# An antibody Fv against a Myroides marinus tetratricopeptide repeat protein

The target is a tetratricopeptide repeat-containing protein from Myroides marinus.

Target sequence (residues written without a prefix): MSIECIRHIENSCEIKQRLALEQESQNNYTVAINYYLEALGRIELLCSSYNAYIELGPSLYIQYIETSLKLAKLYKKEDHYDKYHAVIHKIKSFIINLKSTLNNNKTILNQLNSITEKIN

Starting Fv (heavy chain H: and light chain L:, each numbered sequentially): VH: QVQLVQSGAEVKKPGSSVKVSCKTSGGSFRYFATNWVRQAPGQGPEWMGRVIPLFDITNYAQKFQGRITITADKSTSTAYMELSSLTSEDTAIYYCARHRLSDNPTDFLYWGQGTLVTVSS VL: QSVLTQPPSASGTPGQRVTISCSGSSSNIGDLGGNWYQHLPGTAPKLLMSSNNNRPSGVPARFSGSKSGTSASLAISGLRSEDEADYYCASVDRRIDGLVFGGGTKLTVL

Backbone model:
Amino acid sequence: MSIECIRHIENSCEIKQRLALEQESQNNYTVAINYYLEALGRIELLCSSYNAYIELGPSLYIQYIETSLKLAKLYKKEDHYDKYHAVIHKIKSFIINLKSTLNNNKTILNQLNSITEKIN
Amino acid sequence: QVQLVQSGAEVKKPGSSVKVSCKTSGGSFRYFATNWVRQAPGQGPEWMGRVIPLFDITNYAQKFQGRITITADKSTSTAYMELSSLTSEDTAIYYCARHRLSDNPTDFLYWGQGTLVTVSS
Amino acid sequence: QSVLTQPPSASGTPGQRVTISCSGSSSNIGDLGGNWYQHLPGTAPKLLMSSNNNRPSGVPARFSGSKSGTSASLAISGLRSEDEADYYCASVDRRIDGLVFGGGTKLTVL
């Protein structure tokens, strides 16, 4: 994955997140959910590339977690409680694994701890 | 302790396929990239590709594109590598190895025991 | 055929210092540095050095690594008979977004 491709995917992700927020503010939750899912697909692509991780750093995992939590909030609003709980469980488990890997990165650890407090 | 346990040795004919399994026990599977590396007699190791079970995304080395399929079964914590259209040049020991998603992708601290695949007529 | 180039063999006597070179390019060792693996026949490779000079827990301090330009180097001081093994360098290659290895160096302890 080239640097140009990484930047294109980032821009696409940012656009999808903005569209999701616009639809959410208009109470169009089904459409907002679809835009958050599209944004997450782009973040997952970046998280799966060595070049993207080197270029963007571990803040990419914070973006994955935060976007997932925005999705979970909408699932809860739409009474999709099984999907809400599945996302929360996945994110809690992922945070535990990230803390063991990033144990010498205080900025990321502080962000992960803050997120954990908000979802408990 | 985390262990990666591979399937047993196989003898294959040219033109056939082989599927090697790699089961993780004693630890997490989903949040690690499982890589496949082979080593032919008298040769250096050769990275073949990986699967990232969390995202269900694969990456393949160009040399193996079109012949390789790597999959993950999260319910059994097992990764699979299938190599098709085998030739005698594919005779090697096939290893699975893993790294955490946020680690250096060449930092393989955990390896399977290896699976010898012999391709002969 | 290997992307990274190593001498095929090296030798030394007990107590000596031996170095093993690994020649790469700007897209791999020149950018991200290199890793080193020790491989004993009948076992899986063992991570010996990470990111040029980081030594994993349990690796003796007599193993050290360095990088100069597009080349990496493994040094073994106080050579011991148990160091007789194959040694491989590895790196991430940014052009292919993947991993590359050297052809290996067989170290003989005389």

All structures and binding effects described here are computational predictions, with no experimental measurement behind them.

## The Tyr50 region and CDR-H3

The first design combines H:R50Y, H:S102R and L:D97E, and ranks far worse than the starting Fv. In the starting complex, H:Arg50 in CDR-H2 hydrogen-bonds to the Ser48 backbone and lies against Tyr50, while H:Ser102 in CDR-H3 makes a backbone hydrogen bond to Tyr53. L:Asp97 in CDR-L3 bonds to Ser49 and the backbone of Met1, Tyr50 and Asn51. The variant has no reliable placement on the target. Longer side chains may not fit at H:102 or L:97, but the substitutions cannot be judged separately.

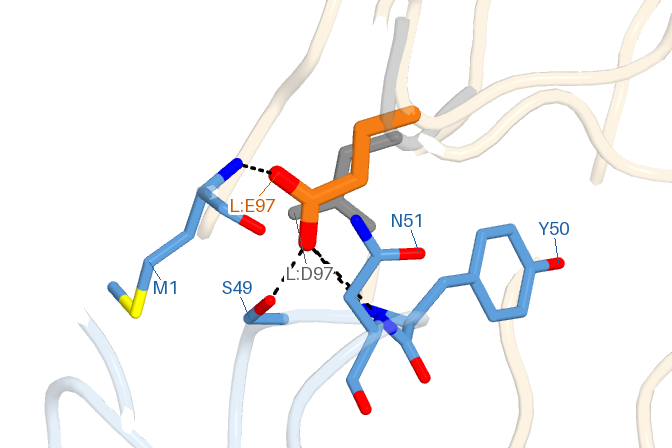
L:D97E beside Met1, Ser49, Tyr50 and Asn51, with the old side chain gray, the new one orange and target residues blue. Dashes in these pictures mark polar contacts in a single prediction; the discussion ignores those that don't recur across predictions.

H:F108L ranks better and becomes the running best. Neither side chain at this CDR-H3 position touches the target consistently, so the effect is presumably indirect, perhaps through how the loop settles. H:Ser102 gains a hydrogen bond to Thr101 and L:Val92 reaches Ile54, while H:Arg100 gives up its bonds to Ser100 and Thr101.

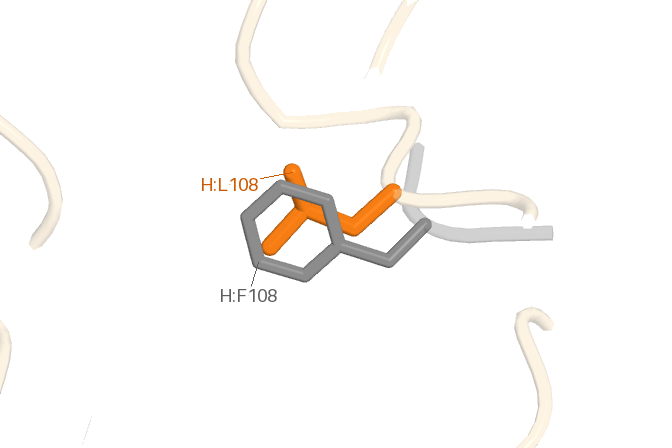
H:F108L, with no target residue close enough to be drawn.

Pairing H:I52V with H:L101D gives a far worse ranking. In CDR-H2, valine keeps the contact that isoleucine made with Ser48. In CDR-H3, H:Leu101 rested against Tyr61 and bonded to it through the backbone, whereas aspartate only grazes Thr101. Its neighbours also lose contacts with Thr101. A charge in place of leucine beside an aromatic ring is the likelier culprit, though it is not tested alone.

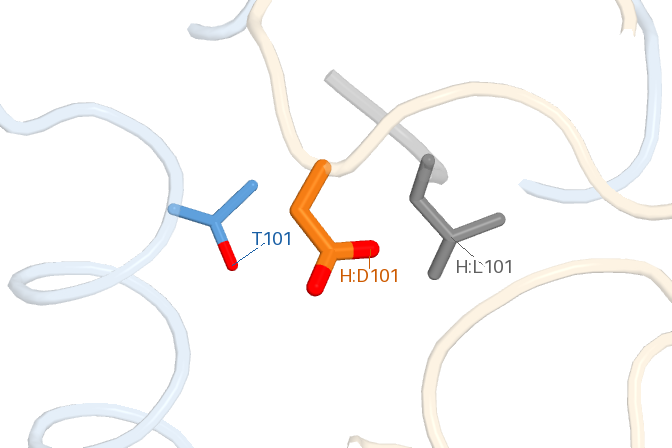
H:L101D near Thr101, with the old binder superposed on the new pose.

## CDR-H2 and the neighbouring loops

On its own, H:F55Q ranks far worse. The H:Phe55 ring in CDR-H2 sits against Glu44, Cys47 and Tyr64, and with glutamine the complex can no longer be modelled with confidence. A flexible, polar amide is probably a poor replacement for a broad hydrophobic face on this helical surface.

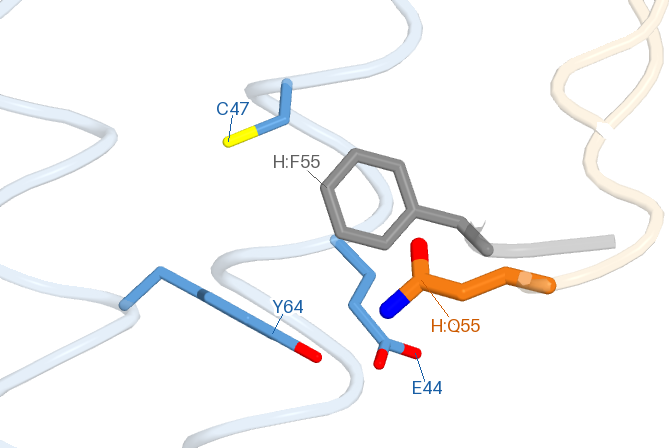
H:F55Q with Glu44, Cys47 and Tyr64, overlaid on the earlier design's pose.

The design carrying H:L101R, L:L32Y and L:G98P also ranks far worse. Beforehand, H:Leu101 contacts Tyr61, L:Leu32 in CDR-L1 contacts Ile54, and L:Gly98 in CDR-L3 just brushes Tyr50. No dependable binding mode emerges afterwards. Charge at H:101 is again a suspect, but tyrosine could crowd Ile54, and proline could forbid a loop shape that glycine allows.

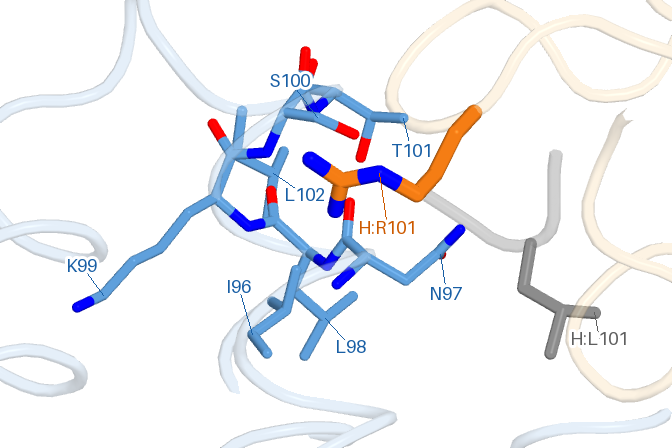
H:L101R alongside Asn97, Leu98, Thr101 and Leu102, overlaid on the earlier design's pose.

With H:I57T the design ranks better, and the substitution joins H:F108L in the running best. Threonine keeps isoleucine's contacts with Glu44 and Ser48, and a smaller side chain bearing a hydroxyl plausibly suits these polar partners. The surroundings adjust too: framework H:Trp47 meets Tyr50 and H:Phe55 reaches Tyr61, while H:Ile52 leaves Ser48 and H:His99 leaves Tyr50.

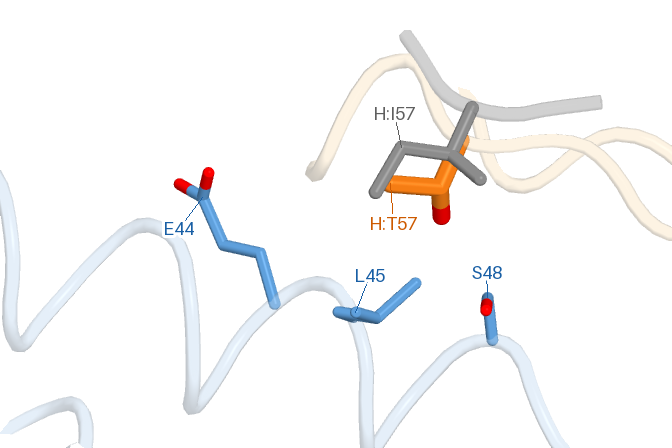
H:I57T next to Glu44, Leu45 and Ser48.

## The polar contacts around Asn51

Together, H:Y31L, H:R50Q and L:D97K rank far worse than the running best. H:Tyr31 in CDR-H1 had covered Ser93, Phe94 and Asn97, H:Arg50 had reached the Ser48 backbone, and L:Asp97 had held the stretch from Ser49 to Asn51. The variant's position is too uncertain to assign new contacts. Lysine cannot accept hydrogen bonds as aspartate does, but the lost aromatic ring or the shorter side chain at H:50 could also contribute.

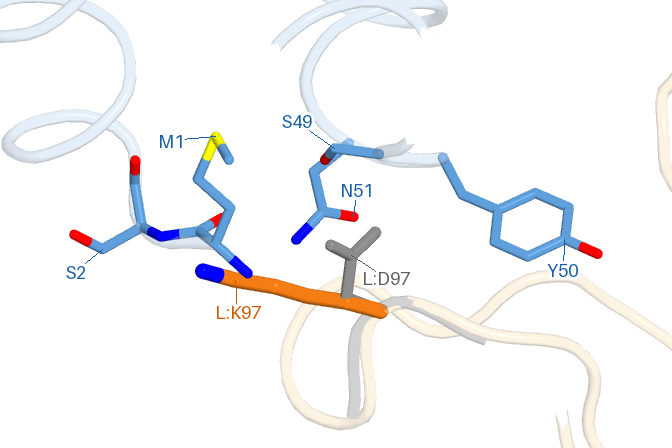
L:D97K among Met1, Ser49, Tyr50 and Asn51, overlaid on the earlier design's pose.

A far worse ranking follows from H:R100H with L:R94Y. In the running best, H:Arg100 in CDR-H3 leans on Thr101, and L:Arg94 in CDR-L3 touches Asn51 and bonds to it through the backbone. With rings at both positions, the prediction finds no convincing arrangement. The reach or charge of arginine may matter at either site.

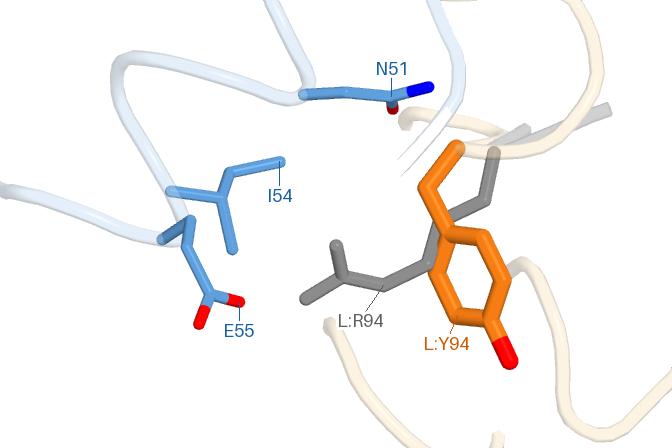
L:R94Y near Asn51, Ile54 and Glu55, overlaid on the earlier design's pose.

## The CDR-H3 tip and CDR-L3

The combination of H:S102G and L:L99M ranks better, and both are carried forward. H:Ser102 bonded to Thr101 and touched Leu102, whereas glycine only skims those residues, Tyr53 and Tyr61. Next door, H:Leu101 trades its backbone bond to Tyr61 for contact with Phe94. In CDR-L3, methionine lies against Tyr50 as leucine did. Glycine may free the loop to seat H:Leu101 on hydrophobic surface, or methionine may fit the ring more comfortably; the credit cannot be divided.

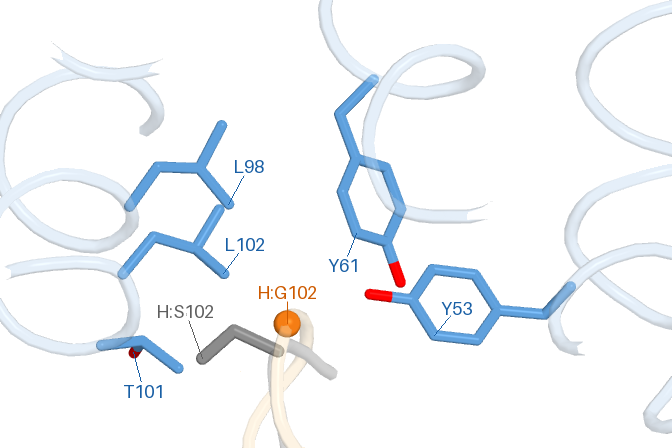
H:S102G among Tyr53, Tyr61, Leu98, Thr101 and Leu102.

Adding H:N59Y, H:G102M and L:M99Y makes the design rank far worse. H:Asn59 in CDR-H2 was only marginally near Ser48 and Tyr50, and tyrosine does little more than brush Met1. H:Met102 makes a backbone bond to Tyr53 and nestles against Tyr61, Leu98 and Leu102, while L:Tyr99 adds a hydrogen bond to Tyr50. These look like gains, but H:Trp47 loses Tyr50, H:Leu54 loses Lys90 and H:Leu101 loses Phe94. The added bulk may fill local space at the expense of the overall fit.

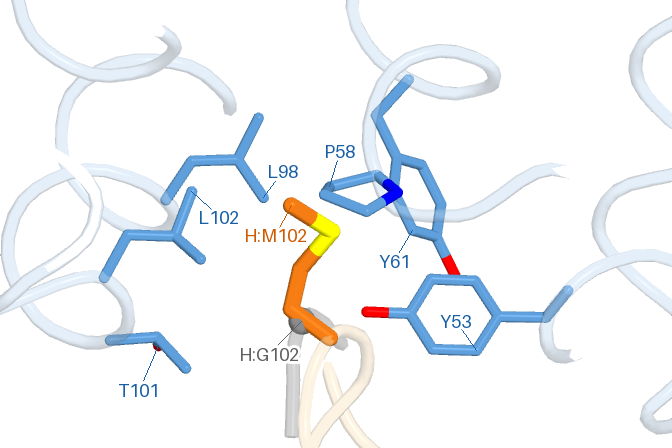
H:G102M with Tyr53, Pro58, Tyr61, Leu98 and Leu102.

The single substitution L:D97P ranks far worse. Aspartate's network with Met1, Ser49, Tyr50 and Asn51 gives way to a complex with no trustworthy geometry. Proline has no side-chain group to accept hydrogen bonds and also constrains the CDR-L3 backbone, either of which could explain the result.

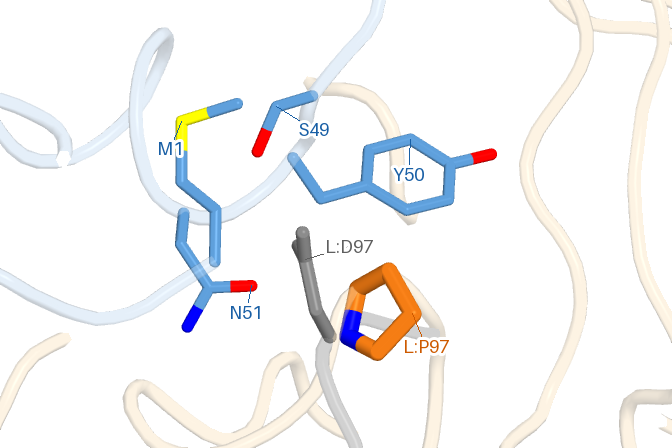
L:D97P beside Met1, Ser49, Tyr50 and Asn51.

At the same position, L:D97N ranks about level with the running best, which keeps its aspartate. Asparagine preserves the bonds to Ser49 and the backbone of Tyr50 and Asn51, though not the one to Met1. Elsewhere, H:Thr57 and H:Gly102 gain hydrogen bonds and L:Met99 slips off Tyr50. A short hydrogen-bond acceptor thus seems to matter more than negative charge. That also fits the outcomes with proline, lysine and the longer glutamate, although the last two came with other substitutions.

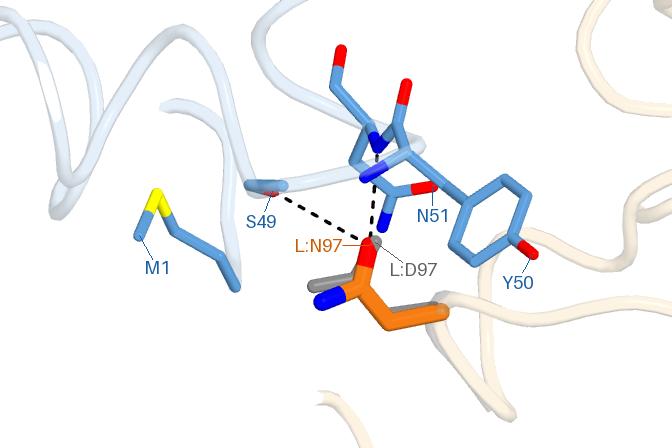
L:D97N beside Met1, Ser49, Tyr50 and Asn51.

With both H:G102V and L:R94V, the ranking is far worse. H:Val102 replaces glycine's light touch with a backbone bond to Tyr53 and contacts with Tyr61, Thr101 and Leu102. As in the H:Met102 design, H:Leu101 comes off Phe94. L:Val94 keeps arginine's contacts with Asn51 but has no charge to offer nearby Glu55. Every design with something larger than serine at H:102 has ranked far worse, which suggests limited room, though each had other substitutions too.

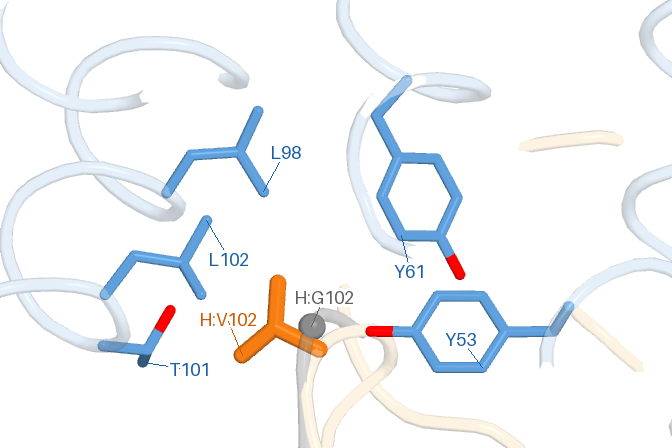
H:G102V among Tyr53, Tyr61, Leu98, Thr101 and Leu102.

## The surfaces by Ile54 and Thr101

A design with H:T106F, L:L32V and L:I96L ranks better and takes over as the running best. H:Thr106 in CDR-H3 had no lasting contact, but phenylalanine reaches both Tyr50 and Ile54, and H:Pro105 moves from Tyr50 to Tyr53. L:Val32 keeps leucine's contact with Ile54, although L:Val92 loses its own. Neither residue at L:96 engages the target steadily. The new ring on a hydrophobic patch is the most natural explanation, but no design isolates it.

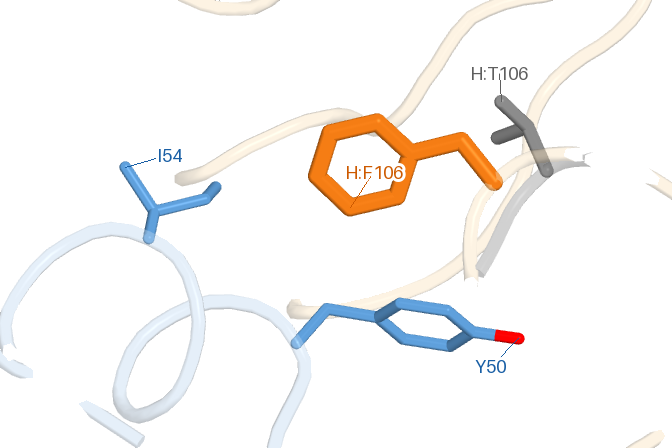
H:T106F against Tyr50 and Ile54.

H:H99V with H:D103L, both in CDR-H3, ranks about the same and is not kept. Neither histidine nor valine at H:99 has a stable target contact in this background, and leucine at H:103 touches Thr101 much as aspartate did. H:Arg100 switches its hydrogen bond from Ser100 to Asn97. Both positions appear tolerant, at least of this pair.

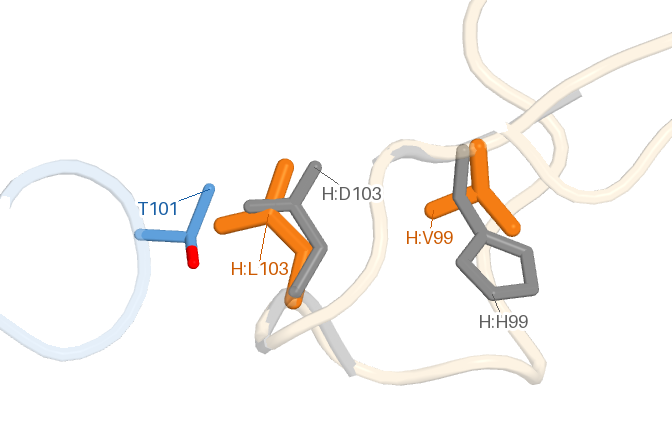
H:D103L and H:H99V, shown with Thr101.

## What this target wants from a binder

The best design overall carries H:I57T, H:S102G, H:T106F, H:F108L, L:L32V, L:I96L and L:L99M, and ranks far better than the start, with a confidently predicted interface.

Final sequence: VH: QVQLVQSGAEVKKPGSSVKVSCKTSGGSFRYFATNWVRQAPGQGPEWMGRVIPLFDTTNYAQKFQGRITITADKSTSTAYMELSSLTSEDTAIYYCARHRLGDNPFDLLYWGQGTLVTVSS VL: QSVLTQPPSASGTPGQRVTISCSGSSSNIGDVGGNWYQHLPGTAPKLLMSSNNNRPSGVPARFSGSKSGTSASLAISGLRSEDEADYYCASVDRRLDGMVFGGGTKLTVL

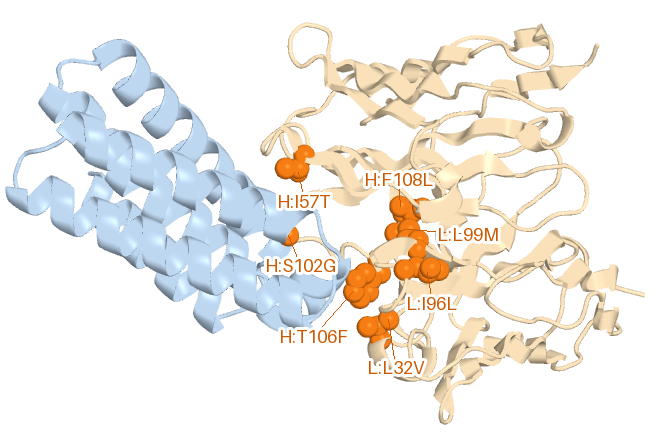
The final complex, with the target pale blue, the binder pale orange and side chains that differ from the start as orange spheres.

The predictions favor enclosing Tyr50, with H:Trp47, H:Arg50, H:Phe106, L:Val92 and L:Met99 against it and H:Asn35 supplying a hydrogen bond. Beside it, Ile54 takes hydrophobic side chains at H:106 and L:32, and Glu55 forms a salt bridge with L:Arg94.

Single substitutions give the firmest guidance. They favor a short acceptor, aspartate or asparagine, at L:97 for Ser49 to Asn51, and phenylalanine over glutamine at H:55 against Cys47 and Tyr64. They also favor threonine over isoleucine at H:57 by Glu44 and Ser48, and leucine over phenylalanine at H:108, away from the target.

More tentatively, the predictions favor covering Phe94 with H:Tyr31, H:Leu54 and H:Leu101, keeping H:102 small, and retaining the arginines at H:50, H:100 and L:94. They argue against proline at L:97 and, less certainly, against charge at H:101 or bulk that gains local contacts while displacing the rest of the interface.